Biochemist: Which surface does the binder cover? The target is an ornithine carbamoyltransferase sequence from an unclassified Helicobacter, possibly a single domain: MKISVMCESLLLQDALTYYLKDMLVEFEDCEFVISDRPLQISKPICTIGSSSHSDIKKPFTQISLFENLQNFYHHKLKSTKISANIIPENFLNIKNPELKMQIDSILAEFSSKIYQTLKNNG

The starting minibinder is: SLEELLKEFRKLFFGFIDNPSDKFSEETEEEILEVVRKILASYGNEELLPIFRKPMRQIRELAERNPESEKELKEAAFIIMNNGLIMIAEAN

Predicted complex (target, then binder):
């Protein structure tokens, strides 16, 4: 996949740039753009947001990001069936399943606590 | 100044992740949380710092028990902190 990232959020831009560094190319060479805002461009747009309609849903891990990208790329852009699970092992360098479960639990609890606190304050 | 704080956060964390001689220590945890505190204060949400502190400690403790996975755990810490800051930014 050849991707260009054009997010208004600097935090999203930095995270996506870090996770996707091997797939990032200049806009002219990209197959599609990831963006958190509407864009008027001729290339396909992979949306990132909190809506159920977003192609990439926040919050995300490396795994969920790659799964959402694969789904967008094969189903919306190329209109091809995914014939195998194509999750690169280098996205998940943690080989211990118990450790991975602990990390996923920490993220879930943390995200839930922030969401509840912001909801009550807002 | 928020843009400068976000650059400081990225520089600090990516330097931490990419340097194998930088152990996931209590000192490093506090350096990262101080930048997080400043970012939270910039949004008027400094009271949320304890919510960010807990997962940092949990991951540091995992790194102590799993030294062969230290880089991946540094990356996990970045993912968790960054997701939290994104949520704060969107609420403001």
């Amino acid at each position: 996949m050849k991707i260009s990232v054009m997010c208004e959020s600097l935090l999203l831009q930095d995270a996506l740039t870090y996770y996707l560094k091997d797939m990032l190319v200049e806009f002219e060479d990209c197959e599609f753009v990831i963006s958190d805002r509407p864009l008027q461009i001729s290339k396909p747009i992979c949306t990132i947001g909190s809506s159920s309609h977003s192609d990439i849903k926040k919050p995300f891990t490396q795994i969920s990001l790659f799964e959402n990208l694969q789904n967008f790329y094969h189903h919306k852009l190329k209109s091809t069936k995914i014939s195998a699970n194509i999750i690169p092992e280098n996205f998940l360098n943690i080989k211990n399943p118990e450790l991975k479960m602990q990390i996923d639990s920490i993220l879930a609890e943390f995200s839930s606590k922030i969401y509840q606190t912001l909801k009550n304050n807002g | 100044s928020l843009e400068e704080l976000l650059k400081e956060f990225r520089k600090l964390f990516f330097g931490f992740i990419d340097n194998p001689s930088d152990k996931f220590s209590e000192e490093t945890e506090e350096e990262i949380l101080e930048v997080v505190r400043k970012i939270l204060a910039s949004y008027g949400n400094e009271e949320l710092l304890p919510i960010f502190r807990k997962p940092m400690r949990q991951i540091r403790e995992l790194a102590e028990r799993n030294p062969e996975s230290e880089k991946e755990l540094k990356e996990a810490a970045f993912i968790i902190m960054n997701n939290g800051l994104i949520m704060i930014a969107e609420a403001n």

Structural biologist: A largely helical, hydrophobic surface, including the target's Leu11, Tyr18 and the stretch from Leu99 to Leu118, with charged residues around it. The binder covers it with helices 1, 3 and 4. Every structure and outcome here is computed, with no lab measurement behind it.

Biochemist: In binder helix 4, Asn83 touches target Pro59 and Leu107 and hydrogen-bonds to the Phe60 backbone. Could Asn83Val boost binding?

Structural biologist: No, predicted binding stays level. Valine keeps only the Leu107 contact, so that hydrogen bond seems dispensable with a compact replacement.

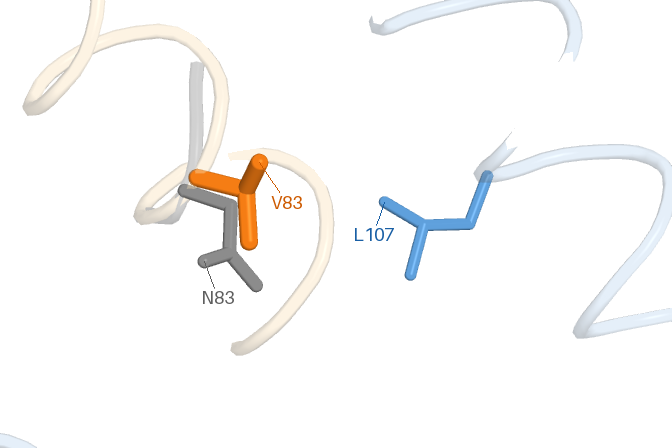
Asn83Val beside target Leu107, with the old side chain gray, the new one orange and the target blue. Only one of the repeated predictions is pictured each time, with dashes for its possible hydrogen bonds; the text goes by what most predictions agree on, which may be fewer bonds.

Biochemist: Further along, Ile86 rests against target Leu11, Leu12 and Lys58. Is Ile86Met expected to increase affinity?

Structural biologist: No change is expected. Methionine loses Lys58 but still covers both leucines, probably an even hydrophobic trade.

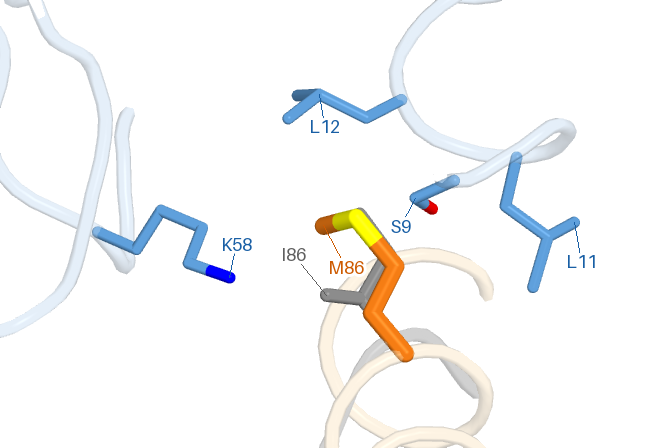
Ile86Met with target Ser9, Leu11, Leu12 and Lys58.

Biochemist: Phe13, in binder helix 1, has no lasting contact with the target. Does Phe13Met weaken the hold?

Structural biologist: The predicted hold is unaffected. Methionine makes no stable contact either, which may be why.

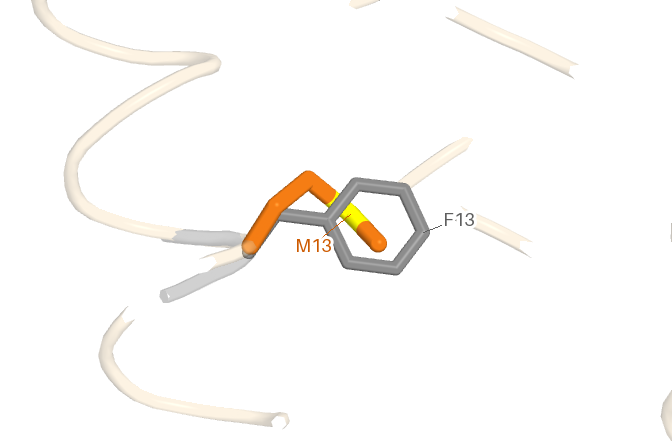
Phe13Met, with no target residue near enough to draw.

Biochemist: Gly84, in helix 4, just grazes target Phe110 and Ile114. Does Gly84Tyr favour or disfavour binding?

Structural biologist: It disfavours binding in the prediction. Tyrosine contacts target Phe110, Ser111 and Ile114 and hydrogen-bonds to the Ile106 backbone, but binder Ile51 and Phe52 lose Phe110. The ring probably crowds out existing packing.

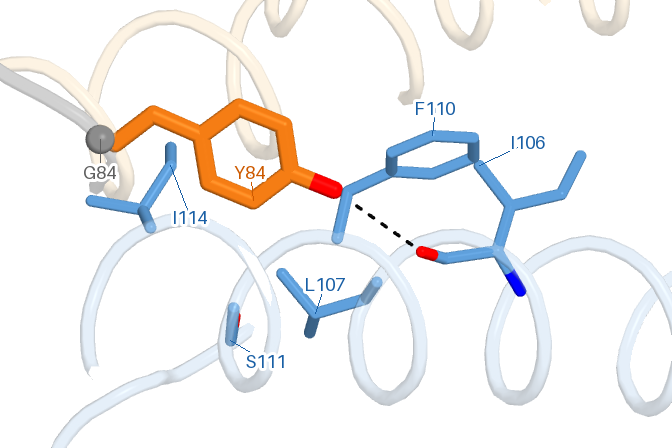
Gly84Tyr among target Ile106, Leu107, Phe110, Ser111 and Ile114.

Biochemist: Binder Met81 only brushes target Phe110. Does Met81Trp gain or lose affinity against the baseline?

Structural biologist: Neither, by prediction. Tryptophan also just skims Phe110, so its bulk apparently adds little. The starting design remains the baseline.

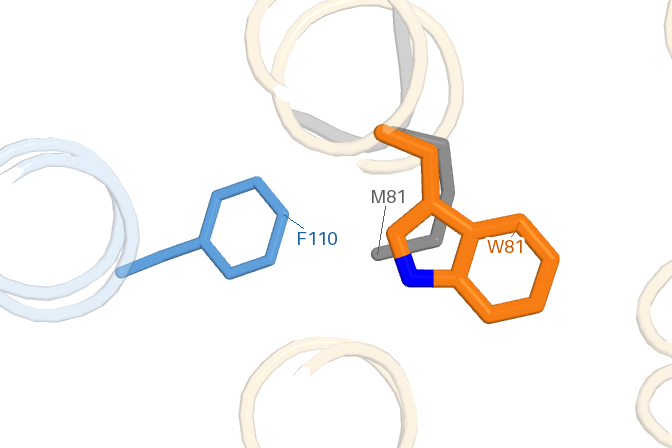
Met81Trp near target Phe110.

Biochemist: Binder Asp18 grazes target Tyr18, while in helix 3 Asn45 has no regular partner and Lys54 forms a salt bridge with target Glu109. Could Asp18Glu + Asn45Arg + Lys54Glu boost binding?

Structural biologist: No, modelled binding stays level. Glu18 hydrogen-bonds to Tyr18, and Arg45 skims target Leu118 and Asn121. Glu54 faces a like charge in Glu109 but pairs with target Lys113, so gains and losses may cancel.

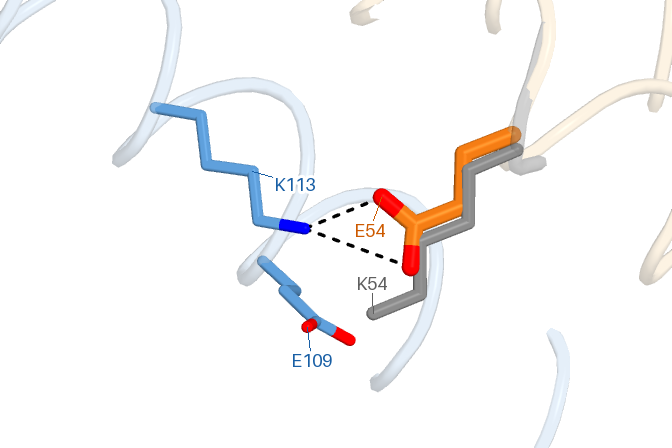
Lys54Glu with target Glu109 and Lys113.

Biochemist: Phe78, in helix 4, lies against target Ala15. With Asp18 and Ile86 placed as before, is Asp18Glu + Phe78Tyr + Ile86Met expected to increase affinity?

Structural biologist: Yes, an increase is expected, and this becomes the baseline. Tyr78 hydrogen-bonds to the Ala15 backbone and also touches target Tyr19. Glu18 bonds to target Tyr18, Met86 keeps all three of isoleucine's partners, and binder Glu75 gains contacts with both target tyrosines. The added polar contacts may help, but no single swap can take the credit.

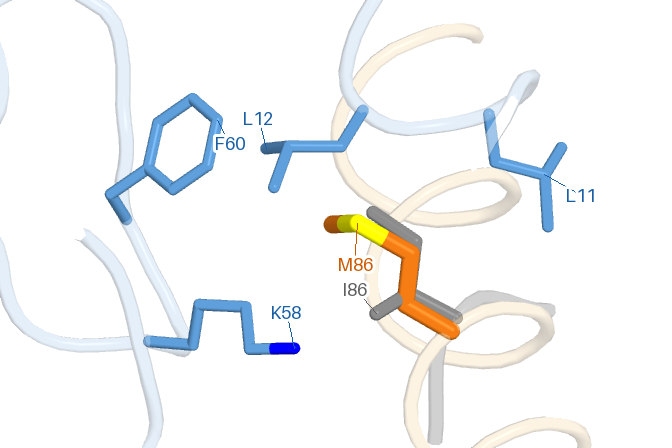
Ile86Met with target Leu11, Leu12, Lys58 and Phe60.

Biochemist: Binder Asn82 touches target Leu11 and hydrogen-bonds to its backbone. Does Asn82Arg weaken the hold?

Structural biologist: Yes, the predicted hold is reduced. Arginine finds no lasting partner, the binder shifts, and its Leu6 and Phe9 lose Leu11. A long, charged side chain seems ill suited to this hydrophobic spot.

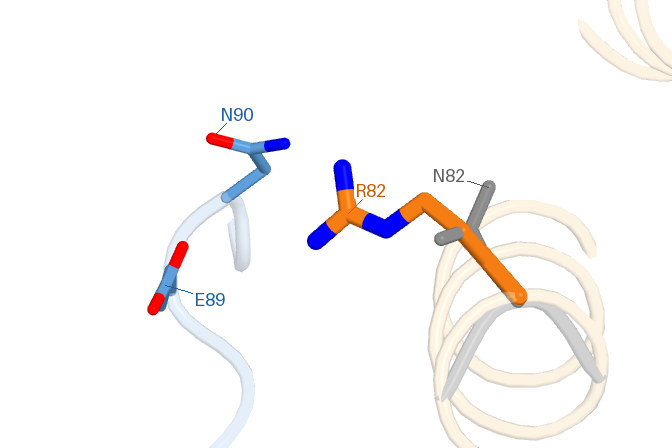
Asn82Arg with target Glu89 and Asn90, the old binder overlaid on the new pose.

Biochemist: Back to Asn83, against target Pro59, Phe60 and Leu107. Does Asn83Trp favour or disfavour binding?

Structural biologist: The model says it disfavours binding. Tryptophan keeps the Phe60 backbone bond and reaches target Phe110, Ser111, Ile114 and Tyr115, but binder helix 1 loses contacts with target Leu10, Leu11 and Tyr18. The ring is probably too large to let the rest settle.

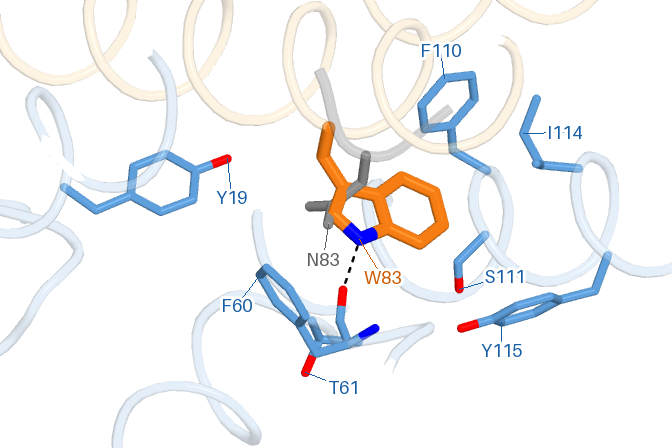
Asn83Trp among target Tyr19, Phe60, Thr61, Phe110, Ser111, Ile114 and Tyr115.

Biochemist: In the baseline, Phe9 of helix 1 leans on target Leu11. Does Phe9Met gain or lose affinity?

Structural biologist: It loses predicted affinity. Methionine makes no stable target contact, and hydrogen bonds to target Ala15, Tyr18 and Tyr19 disappear. The rigid ring may brace this whole side of the interface.

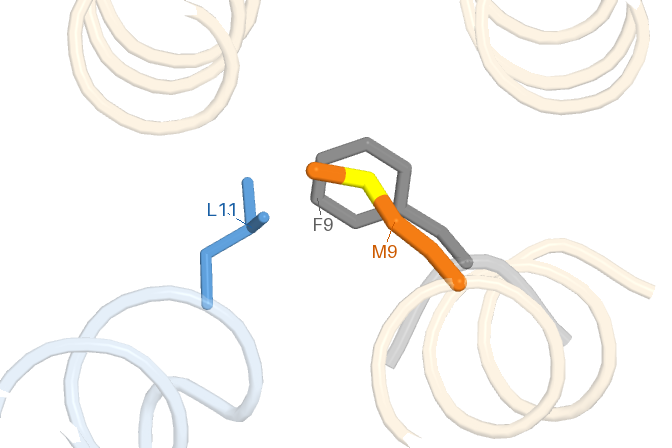
Phe9Met near target Leu11.

Biochemist: Gly84 still lightly touches target Phe110 and Ile114. Could Gly84Lys boost binding?

Structural biologist: No, it is predicted to reduce binding. Lysine contacts Phe110 and hydrogen-bonds to target Ser111, but the binder moves and helix 1 loses contacts with target Leu10 and Leu11. As with tyrosine, there seems to be too little room.

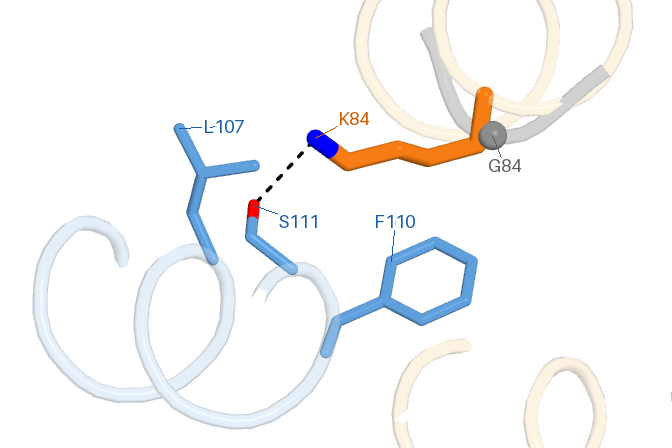
Gly84Lys with target Leu107, Phe110 and Ser111, the old binder overlaid on the new pose.

Biochemist: Glu90, near the end of helix 4, hydrogen-bonds to target Ser50 and forms a salt bridge with Lys58. Is Glu90Asp expected to increase affinity?

Structural biologist: Yes, an increase is expected, and Asp90 joins the baseline. It keeps the salt bridge and drops the Ser50 bond, so the contacts don't explain the gain.

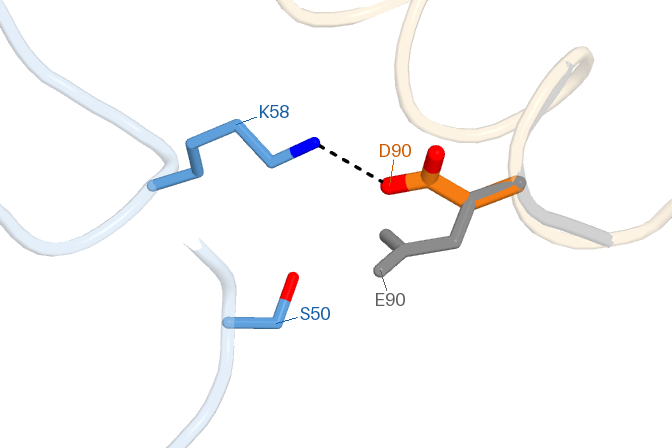
Glu90Asp with target Ser50 and Lys58.

Biochemist: Asn82 still touches target Leu11 and bonds to its backbone. Does Asn82Val weaken the hold?

Structural biologist: No, the predicted hold becomes firmer, and Val82 is carried forward. Valine gives up the hydrogen bond but stays against Leu11, and binder Ile79 picks up target Thr61. A compact hydrophobic group probably suits the leucine better than an amide or arginine does.

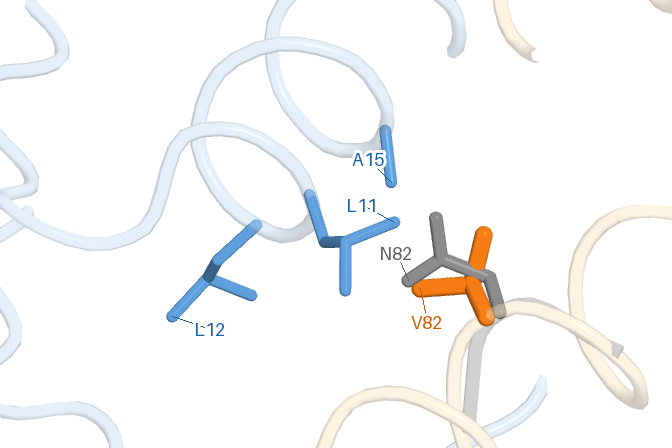
Asn82Val with target Leu11, Leu12 and Ala15.

Biochemist: Binder Glu18 hydrogen-bonds to target Tyr18, while Glu72 and Asp90 form salt bridges with target Lys95 and Lys58, respectively. Does Glu18Trp + Glu72Lys + Asp90Ser favour or disfavour binding?

Structural biologist: It disfavours predicted binding. Trp18 rests against Tyr18, while Lys72 and Ser90 have no lasting partners. Losing two salt bridges is a plausible cause, though the three effects can't be separated.

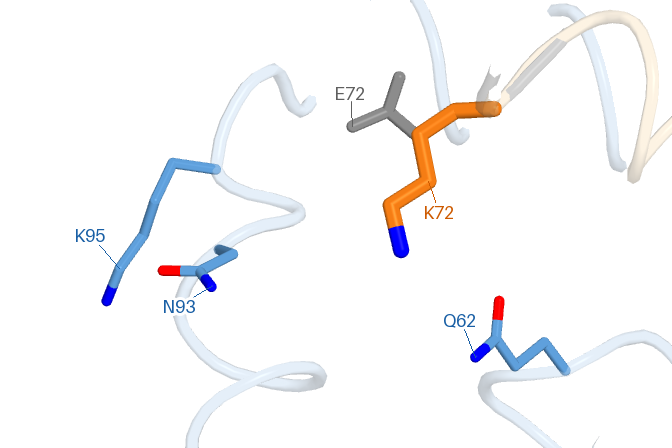
Glu72Lys with target Gln62, Asn93 and Lys95.

Biochemist: Asn83 retains its contacts with target Pro59, Phe60 and Leu107. Does Asn83His gain or lose affinity?

Structural biologist: It loses a great deal in the prediction. Histidine keeps Leu107 and bonds to target Ser111, but lets go of Pro59 and Phe60. Binder Phe9 also loses target Leu11, and two hydrogen bonds to target Tyr18 vanish. Valine lost the Phe60 bond without cost, so an ill-fitting ring is the likelier cause, though why histidine suffers more than tryptophan is unclear.

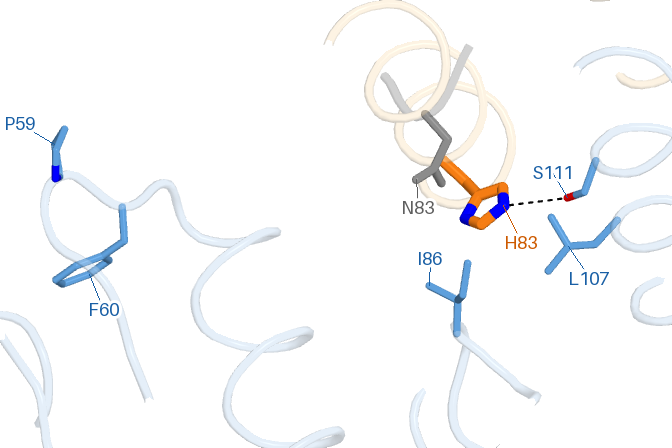
Asn83His with target Pro59, Phe60, Ile86, Leu107 and Ser111.

Biochemist: Binder Leu6 touches target Leu10 and Leu11, Glu18 bonds to target Tyr18, and Gln58 lies against target Ile106. Could Leu6Ile + Glu18Arg + Gln58Met boost binding?

Structural biologist: No, computed binding stays level. Ile6 and Met58 keep the same partners, while Arg18 merely grazes Tyr18. The Glu18 hydrogen bond may be expendable, at least in this combination.

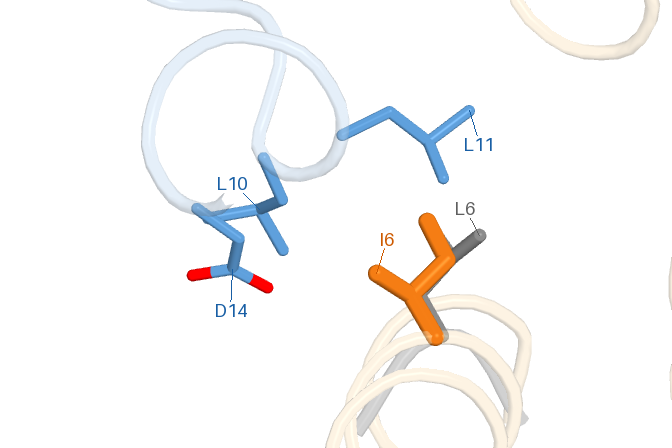
Leu6Ile with target Leu10, Leu11 and Asp14.

Biochemist: Which design is best overall?

Structural biologist: The one carrying Asp18Glu + Phe78Tyr + Asn82Val + Ile86Met + Glu90Asp. It is predicted to bind far better than the start, with a confidently modelled interface: SLEELLKEFRKLFFGFIENPSDKFSEETEEEILEVVRKILASYGNEELLPIFRKPMRQIRELAERNPESEKELKEAAYIIMVNGLMMIADAN

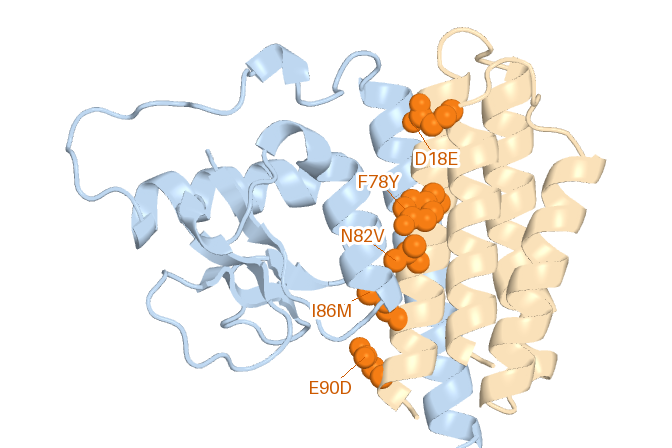
The final complex, with the target pale blue, the binder pale orange and the changed side chains as orange spheres.

Biochemist: So what does this target want from a binder?

Structural biologist: The predictions favor a close hydrophobic fit over two patches. Target Leu11 is surrounded by binder Leu6, Phe9, Val82, Leu85 and Met86. An aromatic ring is preferred to methionine at 9, a compact hydrophobic residue suits 82, and isoleucine or methionine serves at 86. The target face from Leu99 to Leu118 meets binder Ile51, Phe52, Leu73, Ile80, Met87 and Ile88, though none of those is varied here.

Around these patches, the favored design has Tyr78 bonding to the target's Ala15 backbone, Glu18 and Glu75 bonding to its Tyr18, and acidic residues at 72 and 90 facing its Lys95 and Lys58. Of these, only the preference for aspartate over glutamate at 90 is isolated.

The predictions argue against arginine at binder position 82, rings at 83, where asparagine or valine fits, and large replacements for Gly84. At 83 and 84, bulky side chains make new contacts of their own but cost packing elsewhere, and the interface as a whole is predicted to suffer.